# Side chains against a corrinoid adenosyltransferase: a worked series of mutations

The target is a corrinoid adenosyltransferase from Leptospiraceae; the sequence shown may be one domain of it.

Target sequence: MKIYTKKGDSGTTSLASGTRVSKSDPRVELYGTADELNSAIGVSISFLTKDSKLKNSLERIQNLLFELGSELAGYKKKDDSSCILEEDISELEKEIDHWQESLLPLKNFILPGGSSSSSFLHVARTLARRLERELVRYKEEGHEIFAENLRFLNRLSDHLFVAARYANFESKIPEPEWKSRAKGK

Starting binder, a 71-residue minibinder: QSREEKFEPFYDMFSVLARWALKANGGKATKKALKAYEKLVREMLENQGLDDYFDDEDIEALKEILEIQAQ

In silico complex, binder last:
Amino acid sequence: MKIYTKKGDSGTTSLASGTRVSKSDPRVELYGTADELNSAIGVSISFLTKDSKLKNSLERIQNLLFELGSELAGYKKKDDSSCILEEDISELEKEIDHWQESLLPLKNFILPGGSSSSSFLHVARTLARRLERELVRYKEEGHEIFAENLRFLNRLSDHLFVAARYANFESKIPEPEWKSRAKGK
Amino acid sequence: QSREEKFEPFYDMFSVLARWALKANGGKATKKALKAYEKLVREMLENQGLDDYFDDEDIEALKEILEIQAQ
């Protein structure tokens, strides 16, 4: 007896490898978190001014996150190398250094917020950290991963933090500072 | 509470300061770069009233962040 089901209706989905898996499969969760991260970056871009210095950088990161997402979902290049290159990681570092030339070193802990773009970049930052933790757990469960994926995500959270500060700087909006209850009494 | 849990809410700020100190001091984890980082961290903690919460052992552990970024 054949049972007809539509794709997706049975709680299954297709990976980039073409394999049908449960929607609760860890690879589907990794891709889903990468998609959320990319979406948060997209929202932040939509609030940037036309002249923003962040736009090209964030759009490039969105393309890299699509590459990363397909790799997390099981896509493999013929030579078994990562889709994320060492150059992609070093470019994040160069951009951090560049944006920080316009910023003062932090004197206080800051709250995520300010401009709408900065607020959503902080959402993206937390999603990058969550994806990194999910990927570490996936590796600890015995699955193979590219080291470049973890290194990229680790550096990306720093990059998104600095980008969020720069978004406030570009917009001339003060970044909110944490007012610790430990101070003064 | 583990040291990792203690650092987690502040990690990106500790990490960005490490990058700042590293770049300002030649890009290598020299004694000079580590001292600069420690100074920035202690100043930030004092400004927030957290210098009693993060002890000297915590600050030594935070220097590992700078060393990792120098690689």

The structures and the binding outcomes described here all come from computer modelling; none has been measured in the laboratory.

## Trial 1: F10K, D12T, Q48R

What happens when three binder positions change together: Phe10 in a loop to Lys, Asp12 in helix 2 to Thr, and Gln48 in helix 3 to Arg? The calculation strongly disfavors the triple mutant, and the starting design remains the current lead. In that design, Phe10 packs against the target's Phe109 and Trp178. Asp12 forms salt bridges with target Arg125 and Arg129, and Gln48 hydrogen-bonds to target Asn108. With the mutations, the model finds no dependable placement for the binder, so the new contacts can't be read. One plausible factor is F10K, which puts a charge where an aromatic ring met two others, but the trial can't separate the three.

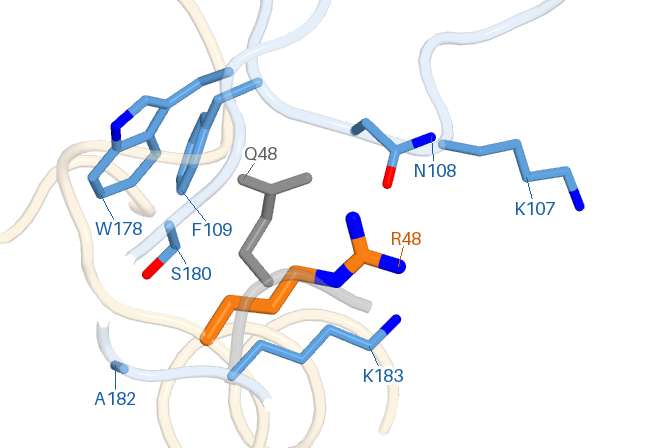
Q48R laid onto the earlier design's pose, with the old side chain gray, the new one orange and target residues Lys107, Asn108, Phe109, Trp178, Ser180, Ala182 and Lys183 blue. Here and below, any dashes link polar atoms that lie close in one sampled model; the text follows the consensus of the predictions, so the two can differ.

## Trial 2: M13I, L17I, E43M

Can helix 2 take Ile at both Met13 and Leu17 while Glu43, in helix 3, becomes Met? This combination brings a large predicted loss, so the current lead stays in place. There, the binder's Met13 packs on target Leu106, Phe109, Ile110 and Phe161, Leu17 only grazes Pro105 and Leu106, and Glu43 forms a salt bridge with target Lys107. The mutant's binding pose is too uncertain to show what replaces these contacts. Met43 can't offer Lys107 a negative charge, which may contribute, though the two Ile mutations could matter as well.

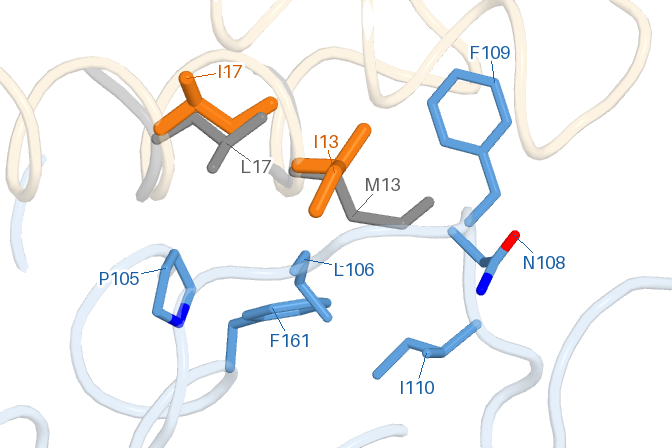
M13I and L17I laid onto the earlier design's pose, near target residues Pro105, Leu106, Asn108, Phe109, Ile110 and Phe161.

## Trial 3: D12N

What does Asp12 in helix 2 gain or lose by becoming Asn, a side chain of nearly the same size but without the charge? D12N is expected to be a far stronger binder, and it becomes the current lead. Asp12 had salt bridges with target Arg125 and Arg129 and a hydrogen bond to Ser157, but its negative charge also lay close to target Asp158. Asn12 gives up the salt bridges and hydrogen-bonds to Arg125, Ser157 and Asp158, and to the backbone of Ser157. Losing the like charge beside Asp158 probably helps. Elsewhere, the binder's Tyr11 gains a hydrogen bond to target Asn154, while Leu45 loses its packing on Phe109.

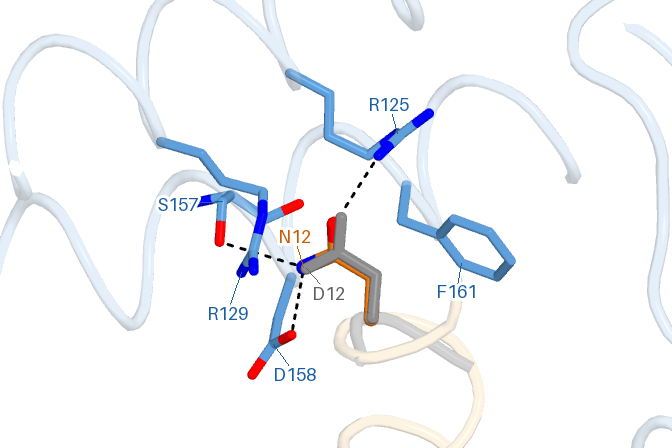
D12N, with target residues Arg125, Arg129, Ser157, Asp158 and Phe161.

## Trial 4: M44F

Would an aromatic ring serve better than the flexible Met44 in helix 3? M44F is predicted to bind far more weakly, and the D12N design remains the current lead. Met44 packs on target Lys107, Asn108 and Phe109. Phe44 keeps all three and adds Leu106, so its own contacts don't explain the loss. The changes around it are more telling: Met13 loses Leu106, Phe14 loses Phe109 and Val16 loses Asp158. New hydrogen bonds from the binder's Ile68 backbone to Arg155 and from Gln69 to Asp158 don't make up for this in the prediction. The bulkier ring may be displacing its neighbors.

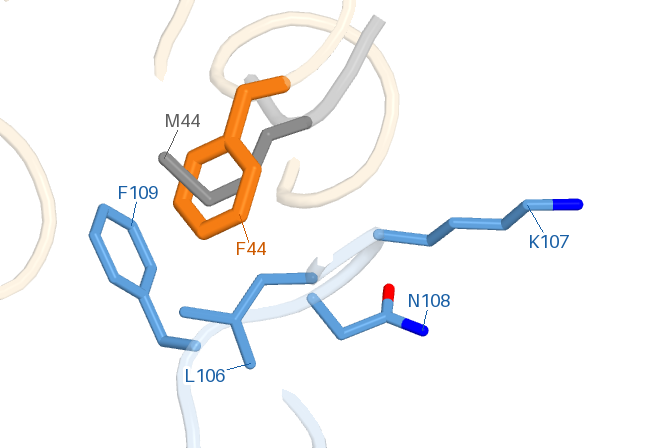
M44F, with target residues Leu106, Lys107, Asn108 and Phe109.

## Trial 5: Y11G, W20Y, Q48N

How does the interface respond when Tyr11 and Trp20 in helix 2 become Gly and Tyr, and Gln48 in helix 3 becomes Asn? The set is heavily disfavored by the calculation, and the current lead is unchanged. In it, Tyr11 packs on target Arg129 and hydrogen-bonds to Asn154. Trp20 packs on Gln100, Leu103, Leu104 and Pro105. Gln48 packs on Asn108 and Phe109, and its side chain hydrogen-bonds to the backbone of Trp178. The model can't place the mutant reliably. Y11G is the most drastic change, since it removes an entire aromatic side chain, but its share of the loss isn't isolated.

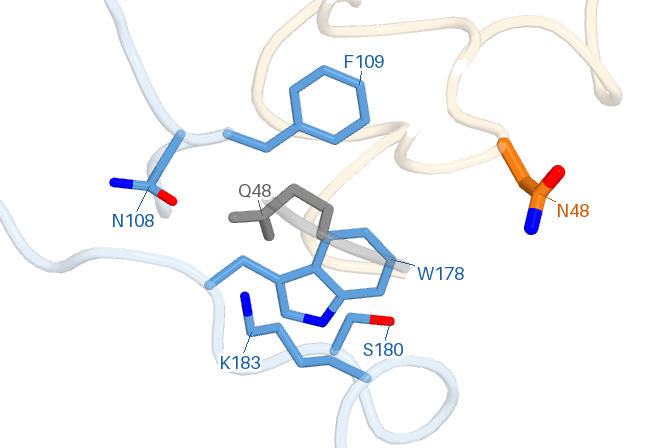
Q48N laid onto the earlier design's pose, with target residues Asn108, Phe109, Trp178, Ser180 and Lys183.

## Trial 6: R19K, K23E, E46V

What if helix 2 carries Lys at Arg19 and Glu at Lys23, while Glu46 in helix 3 becomes Val? A large predicted loss follows, and the current lead holds. Arg19 and Lys23 both form salt bridges with target Asp97, and Arg19 also packs on Glu93; Glu46 makes only marginal contact with Lys183. No trustworthy pose emerges for the mutant. R19K keeps its positive charge, whereas K23E sets a negative charge facing an acidic patch of the target, so repulsion there is a reasonable suspicion, though not a proven cause.

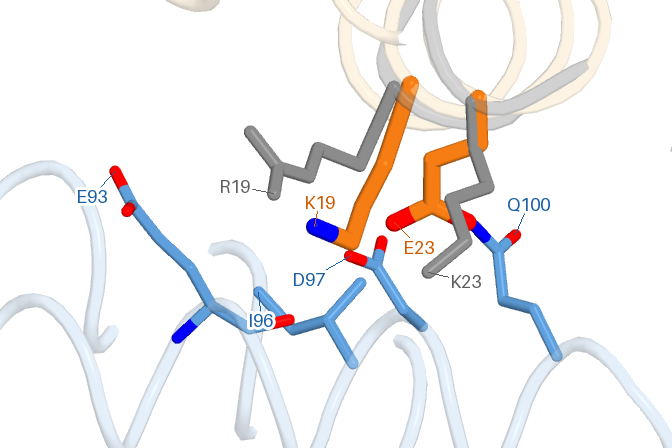
R19K and K23E laid onto the earlier design's pose, with target residues Glu93, Ile96, Asp97 and Gln100.

## Trial 7: S15T, R19V, E43Q

Can the binder do with less charge, with Val at Arg19 and Gln at Glu43, while Ser15 becomes Thr? The calculation says it becomes a much weaker binder, so the current lead is kept. This time the contacts can be followed. Thr15 packs on target Asp158 but lacks the hydrogen bond Ser15 made to it. Val19 loses the salt bridge with Asp97 and only skims Ile96, Asp97 and Gln100. Gln43 loses the salt bridge with Lys107 and hardly reaches it. Leu45 regains packing on Phe109, and Gln69 hydrogen-bonds to Arg155. The loss of two charge pairings fits the outcome, though the three mutations remain entangled.

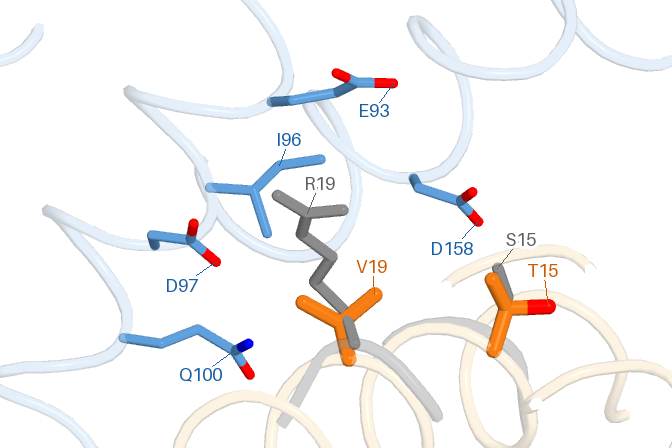
R19V and S15T, with target residues Glu93, Ile96, Asp97, Gln100 and Asp158.

## Trial 8: R19E

With Arg19 changed alone, what does a reversed charge do? R19E gives a plain predicted loss, smaller than those of the trials that fared worst, and the current lead stays. Arg19 packs on target Glu93 and forms a salt bridge with Asp97. Glu19 instead brings a like charge close to Asp97, while finding a new salt bridge with target Arg155; Gln69 also packs on Arg155. Repulsion from Asp97 probably outweighs the new pairing.

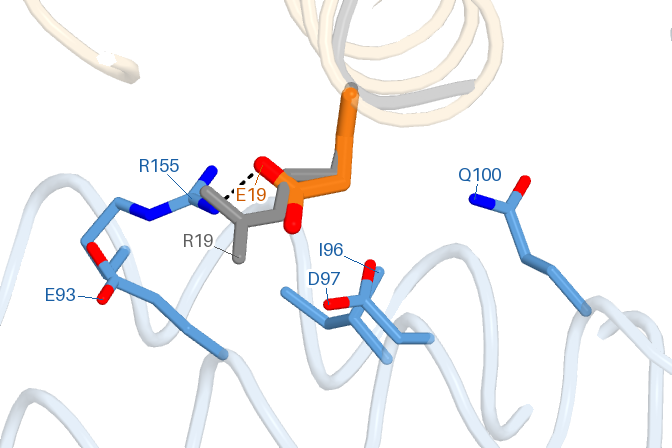
R19E, with target residues Glu93, Ile96, Asp97, Gln100 and Arg155.

## Trial 9: E43V

How much rests on Glu43 in helix 3 when it alone becomes Val? A great deal, by this prediction: E43V is expected to be a far weaker binder and isn't carried forward. Glu43 packs on target Lys107 and forms a salt bridge with it. Val has no charge to offer that lysine, and the model loses confidence in how the binder docks. Because this is a single mutation, the loss belongs to position 43, and the missing charge is the likely reason.

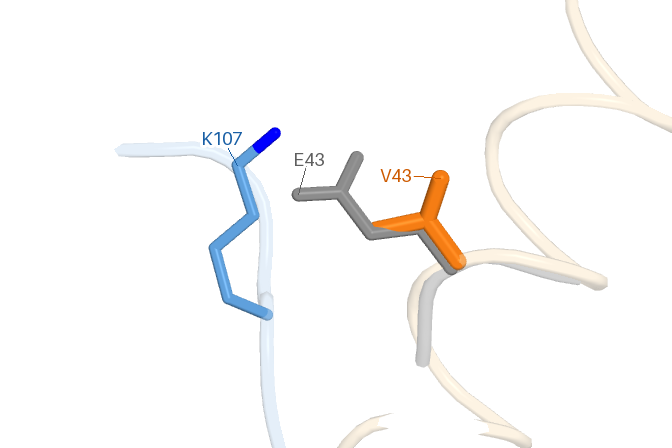
E43V laid onto the earlier design's pose, with target residue Lys107.

## Trial 10: N12S, Q48E, Q69M

Will the current lead accept Ser at Asn12, Glu at Gln48 and, in helix 4, Met at Gln69? The predicted loss is large, and the lead is retained. Asn12 hydrogen-bonds to target Arg125, Ser157 and Asp158; Gln48 packs on Asn108 and Phe109 and hydrogen-bonds to the backbone of Trp178; Gln69 has only faint contact with Arg155 and Asp158. The mutant has no well-defined pose. Ser is polar but shorter than Asn, so it may not span the same set of partners, yet Q48E could be equally to blame.

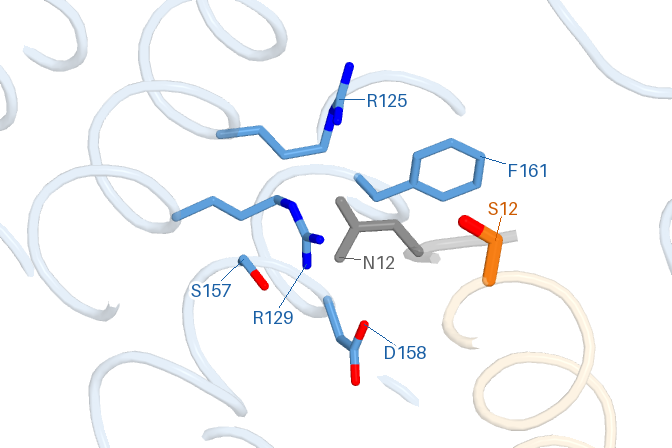
N12S laid onto the earlier design's pose, with target residues Arg125, Arg129, Ser157, Asp158 and Phe161.

## Trial 11: E8D

Does the length of the acid at position 8, in helix 1, matter? E8D is predicted to bind about as well as the current lead, which therefore stays. Glu8 forms salt bridges with target Arg129 and Arg133. Asp8 keeps only the one with Arg129, while its backbone gains a hydrogen bond to the same residue. The retained negative charge probably accounts for the near-even result.

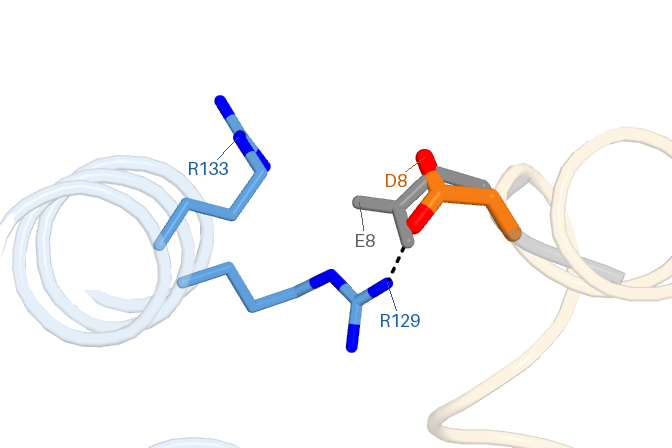
E8D, with target residues Arg129 and Arg133.

## Trial 12: L17N, W20Y, E67V

What comes of Asn at Leu17 and Tyr at Trp20 in helix 2, together with Val at Glu67 in helix 4? The combination is favored by the calculation, a plain gain, and becomes the current lead. Leu17 packed on target Leu106; Asn17 still does, and its side chain also hydrogen-bonds to the Leu106 backbone. Tyr20 keeps Trp20's packing on Gln100, Leu104 and Pro105, and adds side-chain hydrogen bonds to the backbones of Leu103 and Leu104. Position 67 has no steady target contact before or after. Polar groups that meet exposed backbone while keeping most of the packing may explain the gain, but the mutations weren't separated.

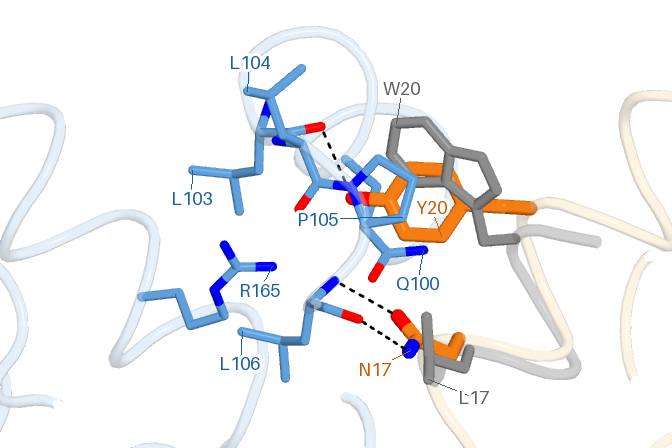
W20Y and L17N, with target residues Gln100, Leu103, Leu104, Pro105, Leu106 and Arg165.

## Trial 13: M13S, Q48N, I65F

Starting from that new lead, what do Ser at Met13, Asn at Gln48 and Phe at Ile65 in helix 4 do together? They bring another plain predicted gain, and this triple mutant becomes the current lead. Ser13 keeps packing on target Phe109 but gives up Leu106, Ile110 and Phe161. Asn48 loses Asn108, yet its side chain hydrogen-bonds to the backbones of Phe109 and Trp178. Phe65 touches nothing on the target, and Leu45 again packs on Phe109. The new bonds at position 48 may help; the contacts don't show why losing Met13's packing is tolerated.

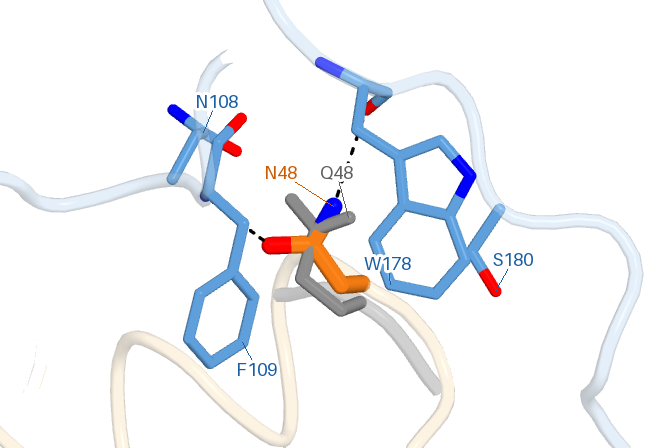
Q48N, with target residues Asn108, Phe109, Trp178 and Ser180.

## Trial 14: Y11A, N12A, E43M

What if Tyr11 and Asn12 are both cut back to Ala and Glu43 becomes Met? This is expected to be a far weaker binder, and the current lead survives. Tyr11 packs on target Arg129 and hydrogen-bonds to Asn154, Asn12 hydrogen-bonds to Arg125, Ser157 and Asp158, and Glu43 pairs with Lys107. None of the replacements can form side-chain hydrogen bonds or salt bridges of this kind, which probably matters, and the docked position becomes unreliable. The shares of the three can't be told apart.

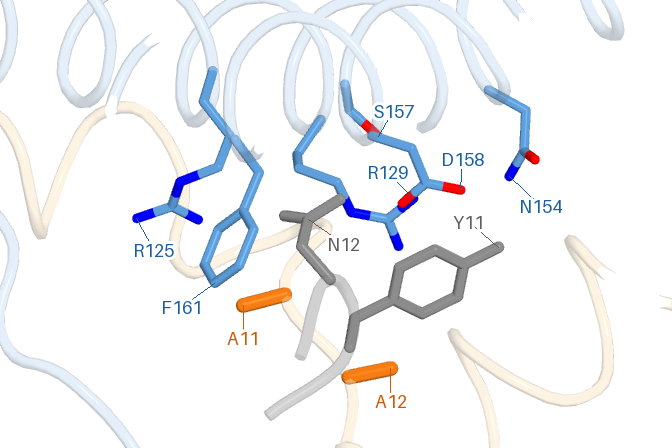
N12A and Y11A laid onto the earlier design's pose, with target residues Arg125, Arg129, Asn154, Ser157, Asp158 and Phe161.

## Trial 15: E8P, F14L, G49F

Can Pro replace Glu8, Leu replace Phe14 in helix 2, and Phe replace Gly49 in a loop? The calculation disfavors the set by a wide margin, and the current lead is not replaced. Glu8 forms salt bridges with target Arg129 and Arg133, Phe14 packs on Phe109, and Gly49 lightly touches Ala182 and Lys183. The mutant's pose can't be trusted. E8P removes the charge facing two arginines, a likely but unisolated contributor.

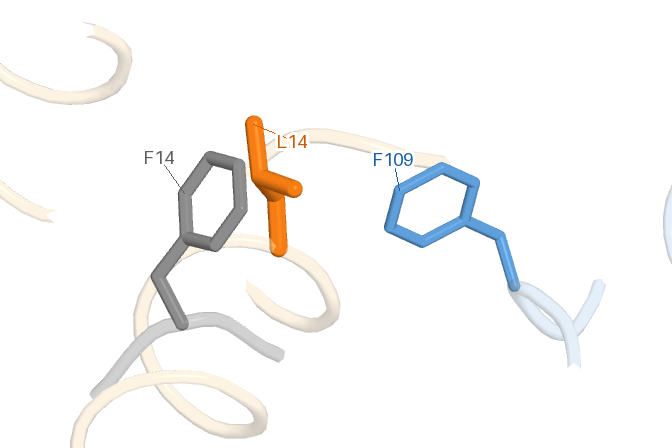
F14L, with target residue Phe109.

## The best design

The design that emerged from trial 13 is the overall best, with a large predicted gain over the start. It carries D12N, M13S, L17N, W20Y, Q48N, I65F and E67V.

Final binder: QSREEKFEPFYNSFSVNARYALKANGGKATKKALKAYEKLVREMLENNGLDDYFDDEDIEALKEFLVIQAQ

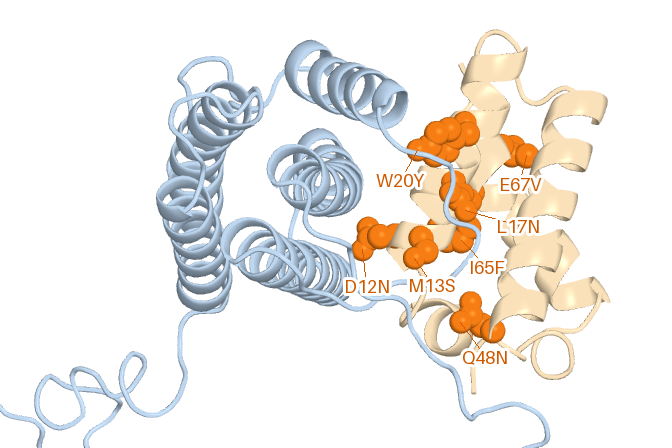
The whole final complex, target pale blue and binder pale orange, with the side chains that differ from the start shown as orange spheres.

## What this target wants from a binder

The predictions favor charge matched to each patch. Position 43 needs a negative charge for target Lys107: Val alone is costly, and Gln and Met appear only in losing sets. Position 8 suits an acid, Glu or Asp, facing Arg129. Position 19 favors Arg near Asp97; Glu alone is worse, and Lys and Val fell in losing sets. Lys23 is best left positive, though K23E was never tried alone.

At position 12, Asn is clearly favored over Asp, beside Arg125, Ser157 and Asp158. Thr, Ser and Ala there all came in losing combinations. Tyr11 seems worth keeping for Arg129 and Asn154, with the same caution.

Around Phe109, the predictions favor keeping Phe10 and Phe14, and Met rather than Phe at position 44. Along the 103–106 stretch and near Trp178, side chains that both pack and hydrogen-bond to backbone look useful: Asn17, Tyr20 and Asn48. Each arrived in a group, and W20Y and Q48N also appeared in a losing set with Y11G, so their individual value remains uncertain.

What to avoid is an acid close to Asp97, an uncharged residue opposite Lys107, and added bulk at position 44 that disturbs its neighbors.